User: A lone tyrosine sits on a helix at the site in question, on a heavy-metal-associated domain-containing protein from Bacteroidota. How does my nanobody meet it?

Target: MKKLLILLLIGLGSMTTNAQTDKSPLEGKITIEVDGLACPYCAYGLEKNLKEIDGVEGIEIVINEGTALLTIAKGKQISENTVREKIKEAGFTPGTIKKESDE

Starting nanobody: EVQLVESGGGLVQPGGSLRLSCTTSTSYIFFDTMGWYRQAPGKQRELVASITIDGNPKYADSMKGRFTISRDNARNTVFLEMNNLTTEDTAVYYCNAIQKLSGTTVLSYWGQGTQVTVSS

This is the structural model for those sequences.
């Protein structure tokens, strides 16, 4: 009886947990700071990983500013966490992500 | 390390002319596009002119007929001839080079900029 009521309360608690605060998905053009971009050769790994993201149609890597500009396909959205993980997997440290509307 | 070094900036009177040049630190990279951008105080960086490795120029509309871009592929150098300058041409001029990595991915390189000031 008590254990069953605890399970029901846990179930209800899960239903009443805070709605995860939705971050707006990334769309359009975004600029990402990328620490560790030092040479053109290093950029191949970053390009490979960023191209794996569904919705990325264009990539500009600015070597001497340490930034990547992603162009996201019209009508597509991508997650900020996905971008950050792809950058980490390429061996770099992701920094600030700026959206086109934040100009 | 790839470096882009601009020269030829300076102070000029309205109606005057300047020739900018930009030399890259390498002769073994073929840049698909080289060009010039400018940034006036309080404004965003804007394209002035670009030129492909095949010599095909593109100009911003406001520069029509006053500016000429050219490049010397043997020296990895790009030039901008600026004529009939006005005070609205006052800006820092940046050299840019673009290397295609794949069909949708480019590497981009920027110089430190050269100041152009048009003042009487």
């Amino acid at each position: 009886m008590k254990k069953l009521l605890i399970l029901l309360l846990i179930g209800l608690g899960s239903m009443t947990t805070n709605a995860q605060t939705d971050k707006s998905p990334l769309e359009g053009k975004i600029t990402i700071e990328v620490d560790g971009l030092a040479c053109p050769y290093c950029a191949y790994g970053l390009e490979k990983n960023l191209k794996e993201i569904d919705g990325v149609e264009g990539i500009e890597i600015v070597i001497n500013e340490g930034t990547a500009l992603l162009t996201i396909a019209k009508g597509k959205q991508i997650s900020e966490n996905t971008v950050r993980e792809k950058i980490k997997e390429a061996g770099f440290t992701p920094g600030t992500i700026k959206k086109e509307s934040d100009e | 390390e790839v470096q882009l070094v601009e020269s030829g900036g300076g102070l000029v009177q309205p109606g005057g002319s300047l020739r900018l040049s930009c030399t890259t630190s390498t002769s073994y990279i073929f840049f698909d596009t080289m060009g010039w951008y400018r940034q006036a105080p309080g404004k965003q960086r804007e394209l002035v002119a670009s030129i492909t490795i095949d010599g095909n120029p593109k100009y911003a509309d406001s520069m029509k007929g006053r500016f000429t871009i050219s490049r010397d592929n043997a020296r990895n150098t790009v030039f901008l001839e600026m004529n009939n300058l006005t005070t609205e041409d006052t800006a820092v001029y940046y050299c840019n080079a673009i290397q295609k990595l794949s069909g949708t991915t480019v590497l981009s390189y920027w110089g430190q900029g050269t100041q152009v000031t048009v003042s009487s």

Model: Mostly through CDR3. Numbering sequentially along each chain, binder Leu101 rests against that tyrosine, target Tyr44, while binder Thr104, Val106 and Ser108 pair backbones with the target from Ile59 to Ile63. All structures and outcomes here are computed, not measured.

User: What is the verdict on Ser108Gly, in CDR3?

Model: Predicted to be detrimental. The serine hydrogen-bonds to target Glu60 and touches Val62, whereas the glycine variant has no reliable pose. Losing the hydroxyl and loosening the backbone may both contribute.

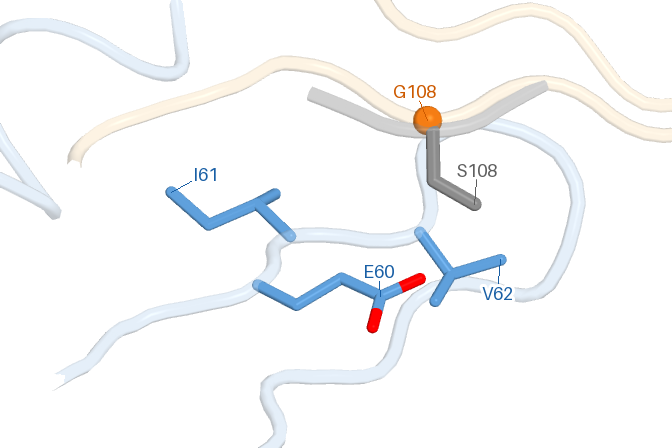
Ser108Gly overlaid on the earlier pose, with the old side chain gray, the new residue orange, and target Glu60, Ile61 and Val62 blue. Only one of the repeated predictions is pictured each time, with dashes for its possible hydrogen bonds; the text follows the consensus of the predictions, so the two can differ.

User: Would the neighbouring Tyr109Trp variant outcompete the starting design?

Model: Yes, it is predicted to, and it becomes the working design. Tyrosine contacts target Pro40 and Ile63, while the larger indole lies against Ile63 and Asn64, perhaps covering that loop better. Binder Thr104 also gains a hydrogen bond to the backbone of target Glu57.

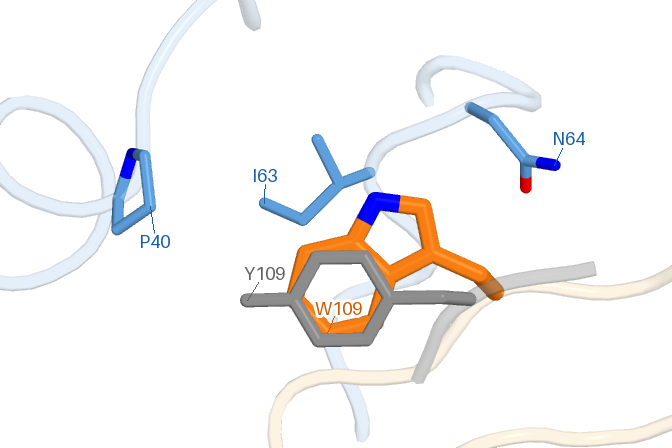
Tyr109Trp beside target Pro40, Ile63 and Asn64.

User: Would swapping to the Ser108Tyr variant improve our hit?

Model: No, a large setback is predicted. Serine's hydrogen bond to target Glu60 and backbone pairing with Ile61 and Ile63 give way to an uncertain placement. The ring may be too bulky here.

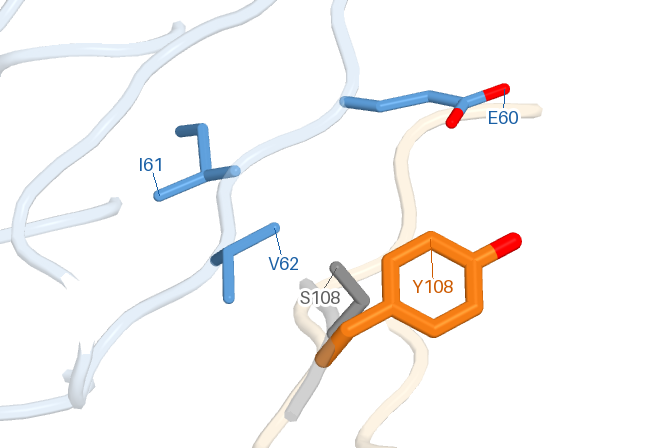
Ser108Tyr beside target Glu60, Ile61 and Val62.

User: Suppose CDR3 carries Thr105Ser. Is this a poorer binder?

Model: No, a better one in the predictions, so the substitution is kept. Serine retains the hydrogen bond to target Glu47 but, lacking threonine's methyl, no longer touches Ile59. Binder Thr104 loses its pairing with target Ile59, and binder Leu107 its contact with target Ala43. These losses don't explain the gain.

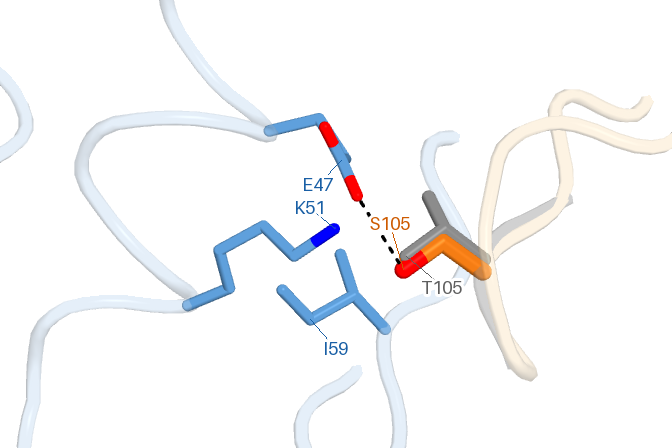
Thr105Ser beside target Glu47, Lys51 and Ile59.

User: Tell me plainly whether Ser108Asp helps or harms.

Model: It harms predicted binding badly. The nanobody sits differently, with residue 108 leaving target Glu60 for Val62, Asn64 and the like-charged Glu65. Repulsion from these glutamates is a plausible cause.

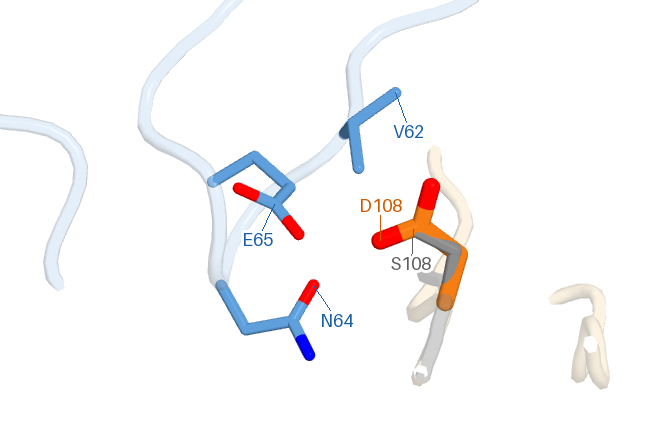
Ser108Asp beside target Val62, Asn64 and Glu65, with the old binder overlaid on the new pose.

User: What does Val106Ala, in CDR3, mean for target engagement?

Model: Little change is expected, and valine stays. Alanine keeps the backbone bonds to target Ile59 and Ile61, which suggests they matter more than valine's lost contact with Glu60. Binder Ser102 also drops its hydrogen bond to target Glu47.

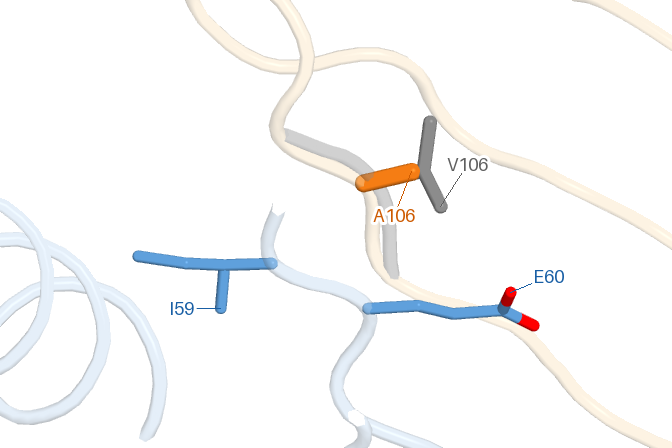
Val106Ala beside target Ile59 and Glu60.

User: Your verdict on Ser108Glu?

Model: Strongly detrimental, as computed. Serine hydrogen-bonds to target Glu60, but glutamate yields no dependable pose, possibly because it brings a longer, negative side chain up to another carboxylate.

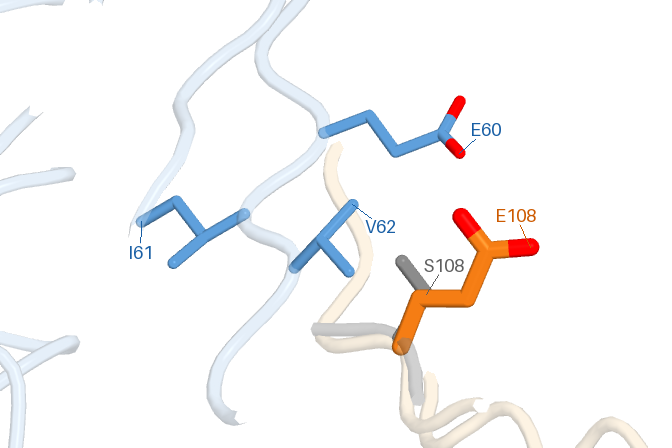
Ser108Glu beside target Glu60, Ile61 and Val62.

User: Would the Ser105Lys variant outcompete the working design?

Model: No, it is predicted to lose heavily. Serine hydrogen-bonds to target Glu47, and although lysine could in principle form a salt bridge there, no convincing pose emerges. Its length may outweigh its favorable charge.

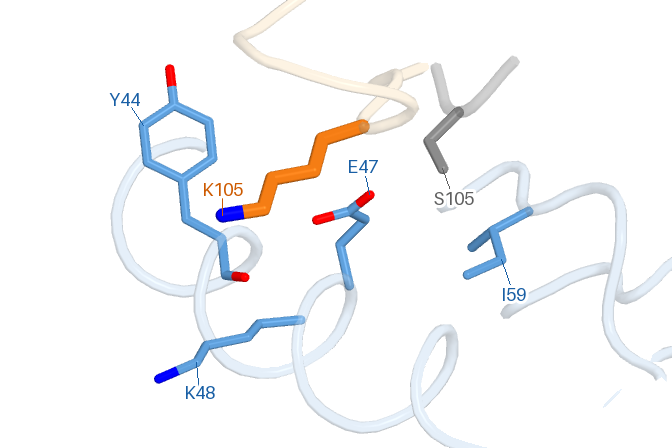
Ser105Lys overlaid on the earlier pose, beside target Tyr44, Glu47, Lys48 and Ile59.

User: Would taking Gln99Met, early in CDR3, improve our hit?

Model: No, the modelled change is lateral, so glutamine remains. It only grazes target Tyr44, and methionine only brushes Pro40, so the position seems peripheral. Binder Trp110 picks up a contact with target Val62, to no evident benefit.

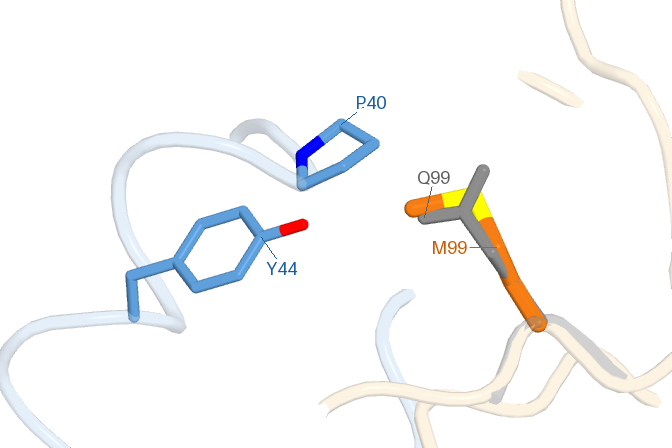
Gln99Met beside target Pro40 and Tyr44.

User: Suppose Leu107Pro is present in CDR3. Does the binder become poorer?

Model: Yes, far poorer by prediction. Leucine nestles against target Pro40, Ile61 and Ile63, while the proline variant cannot be placed with confidence. Proline probably fills that hydrophobic patch poorly and distorts the paired strand.

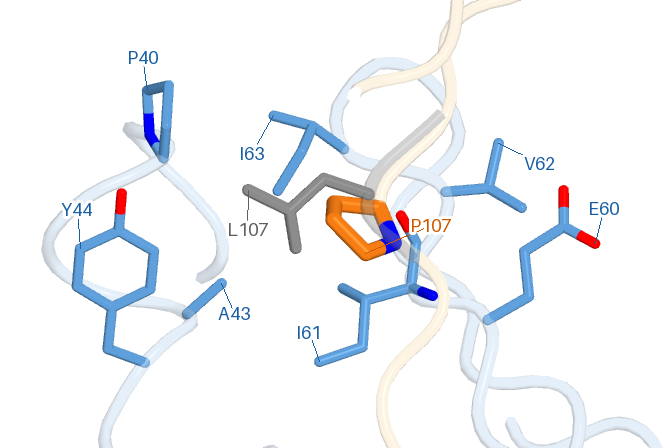
Leu107Pro overlaid on the earlier pose, near target Pro40, Ala43, Tyr44, Ile61 and Ile63.

User: Plainly, does Trp109Ser help or harm?

Model: It harms modelled binding. In the working design, tryptophan lies against target Pro40, Ile63 and Asn64. Serine scarcely reaches the last two, suggesting that this spot needs a broad side chain. Binder Trp110 also loses contact with target Glu65.

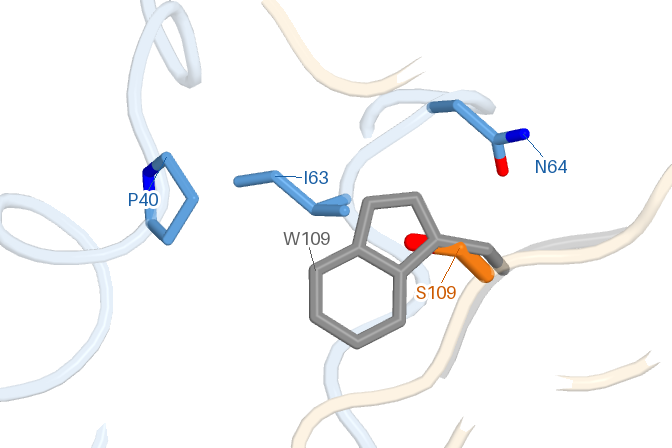
Trp109Ser beside target Pro40, Ile63 and Asn64.

User: Predict the consequence of Leu107Phe for engagement.

Model: Stronger engagement is expected, and the substitution joins the working design. Phenylalanine keeps leucine's contacts with target Pro40, Ile61 and Ile63 and adds Ala43 and Tyr44. The ring seems to fill the space between helix and strand more fully, although binder Ser102 loses its hydrogen bond to target Glu47.

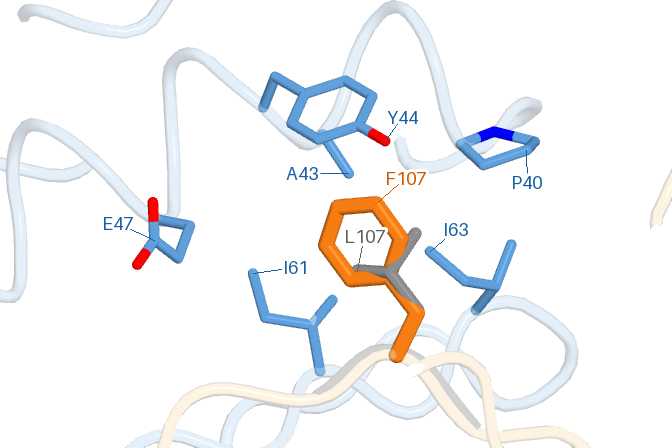
Leu107Phe among target Pro40, Ala43, Tyr44, Ile61 and Ile63.

User: What is the verdict on Ser108Leu?

Model: Detrimental, the predictions say. Leucine preserves the backbone pairing with target Ile61 and Ile63 but trades serine's hydrogen bond to Glu60 for contact with Val62. That polar bond appears to matter, and a new one from binder Gln99 to target Tyr44 doesn't compensate.

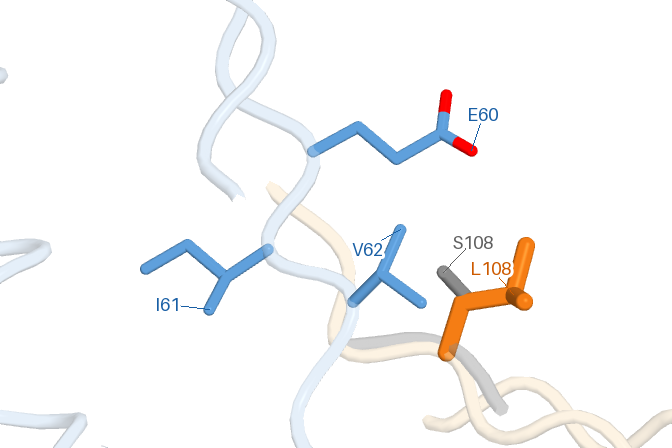
Ser108Leu beside target Glu60, Ile61 and Val62.

User: Would the CDR3 variant Thr104Ile outcompete the working design?

Model: No, it is expected to lose by a wide margin. Threonine hydrogen-bonds to the backbone of target Glu57. In a changed pose, isoleucine contacts target Glu47, Ile59 and Glu60 and pairs with Ile61. A hydrophobic side chain here may pull the strand out of register.

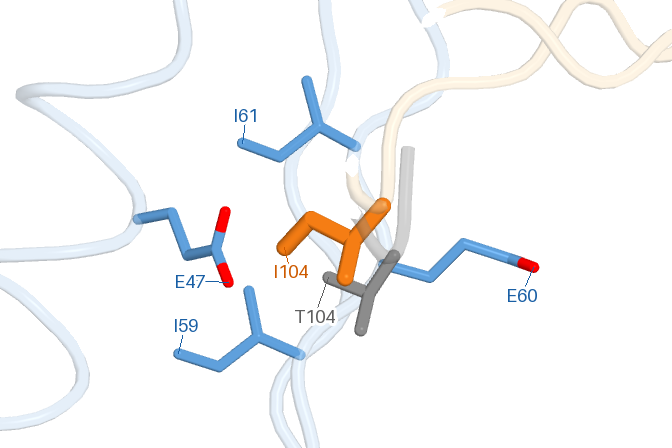
Thr104Ile beside target Glu47, Ile59, Glu60 and Ile61, with the old binder overlaid on the new pose.

User: Would switching to Ser105Ala improve our hit?

Model: No, it is a predicted setback. Alanine still touches target Glu47 but cannot make serine's hydrogen bond, which points to a role for the hydroxyl.

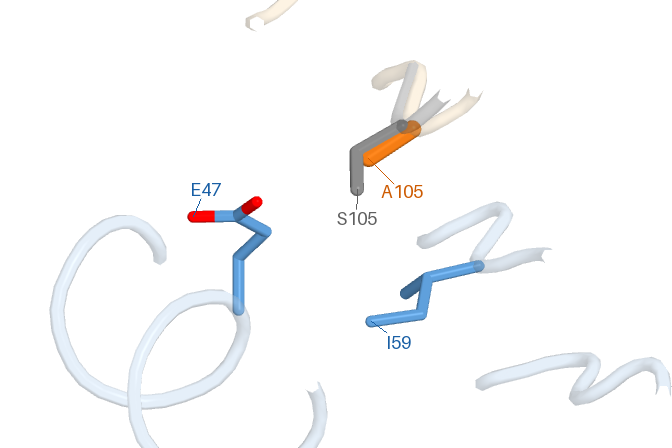
Ser105Ala beside target Glu47 and Ile59.

User: Suppose Ser105Thr is present. Is the binder poorer?

Model: Yes, poorer as modelled, so serine stays. Threonine keeps the hydrogen bond to target Glu47 and regains contact with Ile59, and binder Thr104 pairs with target Ile59 again. This agrees with the earlier comparison, though the contacts still don't explain serine's advantage.

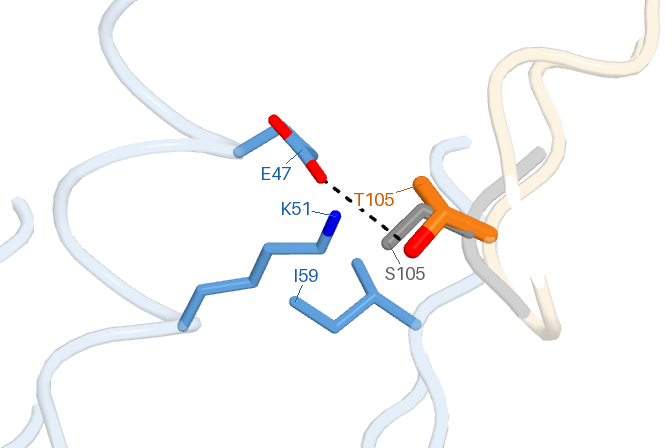
Ser105Thr beside target Glu47, Lys51 and Ile59.

User: Which design comes out best overall?

Model: The one carrying Thr105Ser, Leu107Phe and Tyr109Trp. It is predicted to bind far better than the start, with a confidently modelled interface.

Final nanobody: EVQLVESGGGLVQPGGSLRLSCTTSTSYIFFDTMGWYRQAPGKQRELVASITIDGNPKYADSMKGRFTISRDNARNTVFLEMNNLTTEDTAVYYCNAIQKLSGTSVFSWWGQGTQVTVSS

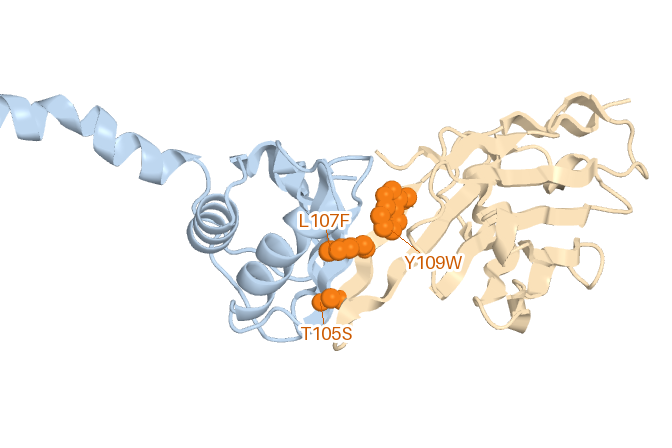
The final complex, with the target pale blue, the binder pale orange, and the Thr105Ser, Leu107Phe and Tyr109Trp side chains as orange spheres.

User: So what does this target want from a binder?

Model: The predictions favor a CDR3 that runs alongside the target's strand, with binder residues 106 and 108 pairing backbones with target Ile59, Ile61 and Ile63. They favor aromatic bulk at two binder positions: phenylalanine at 107, spanning the hydrophobic patch from target Tyr44 to Ile61, and tryptophan at 109, over target Pro40, Ile63 and Asn64.

Small hydroxyl side chains fare best at the polar contacts: binder Ser105 with target Glu47, Ser108 with target Glu60, and Thr104 with the backbone of target Glu57. The binder tolerates methionine at 99 and alanine at 106. The predictions argue against isoleucine at 104, lysine, alanine or threonine at 105, proline at 107, serine at 109, and every replacement tried at 108, especially tyrosine and the acidic residues.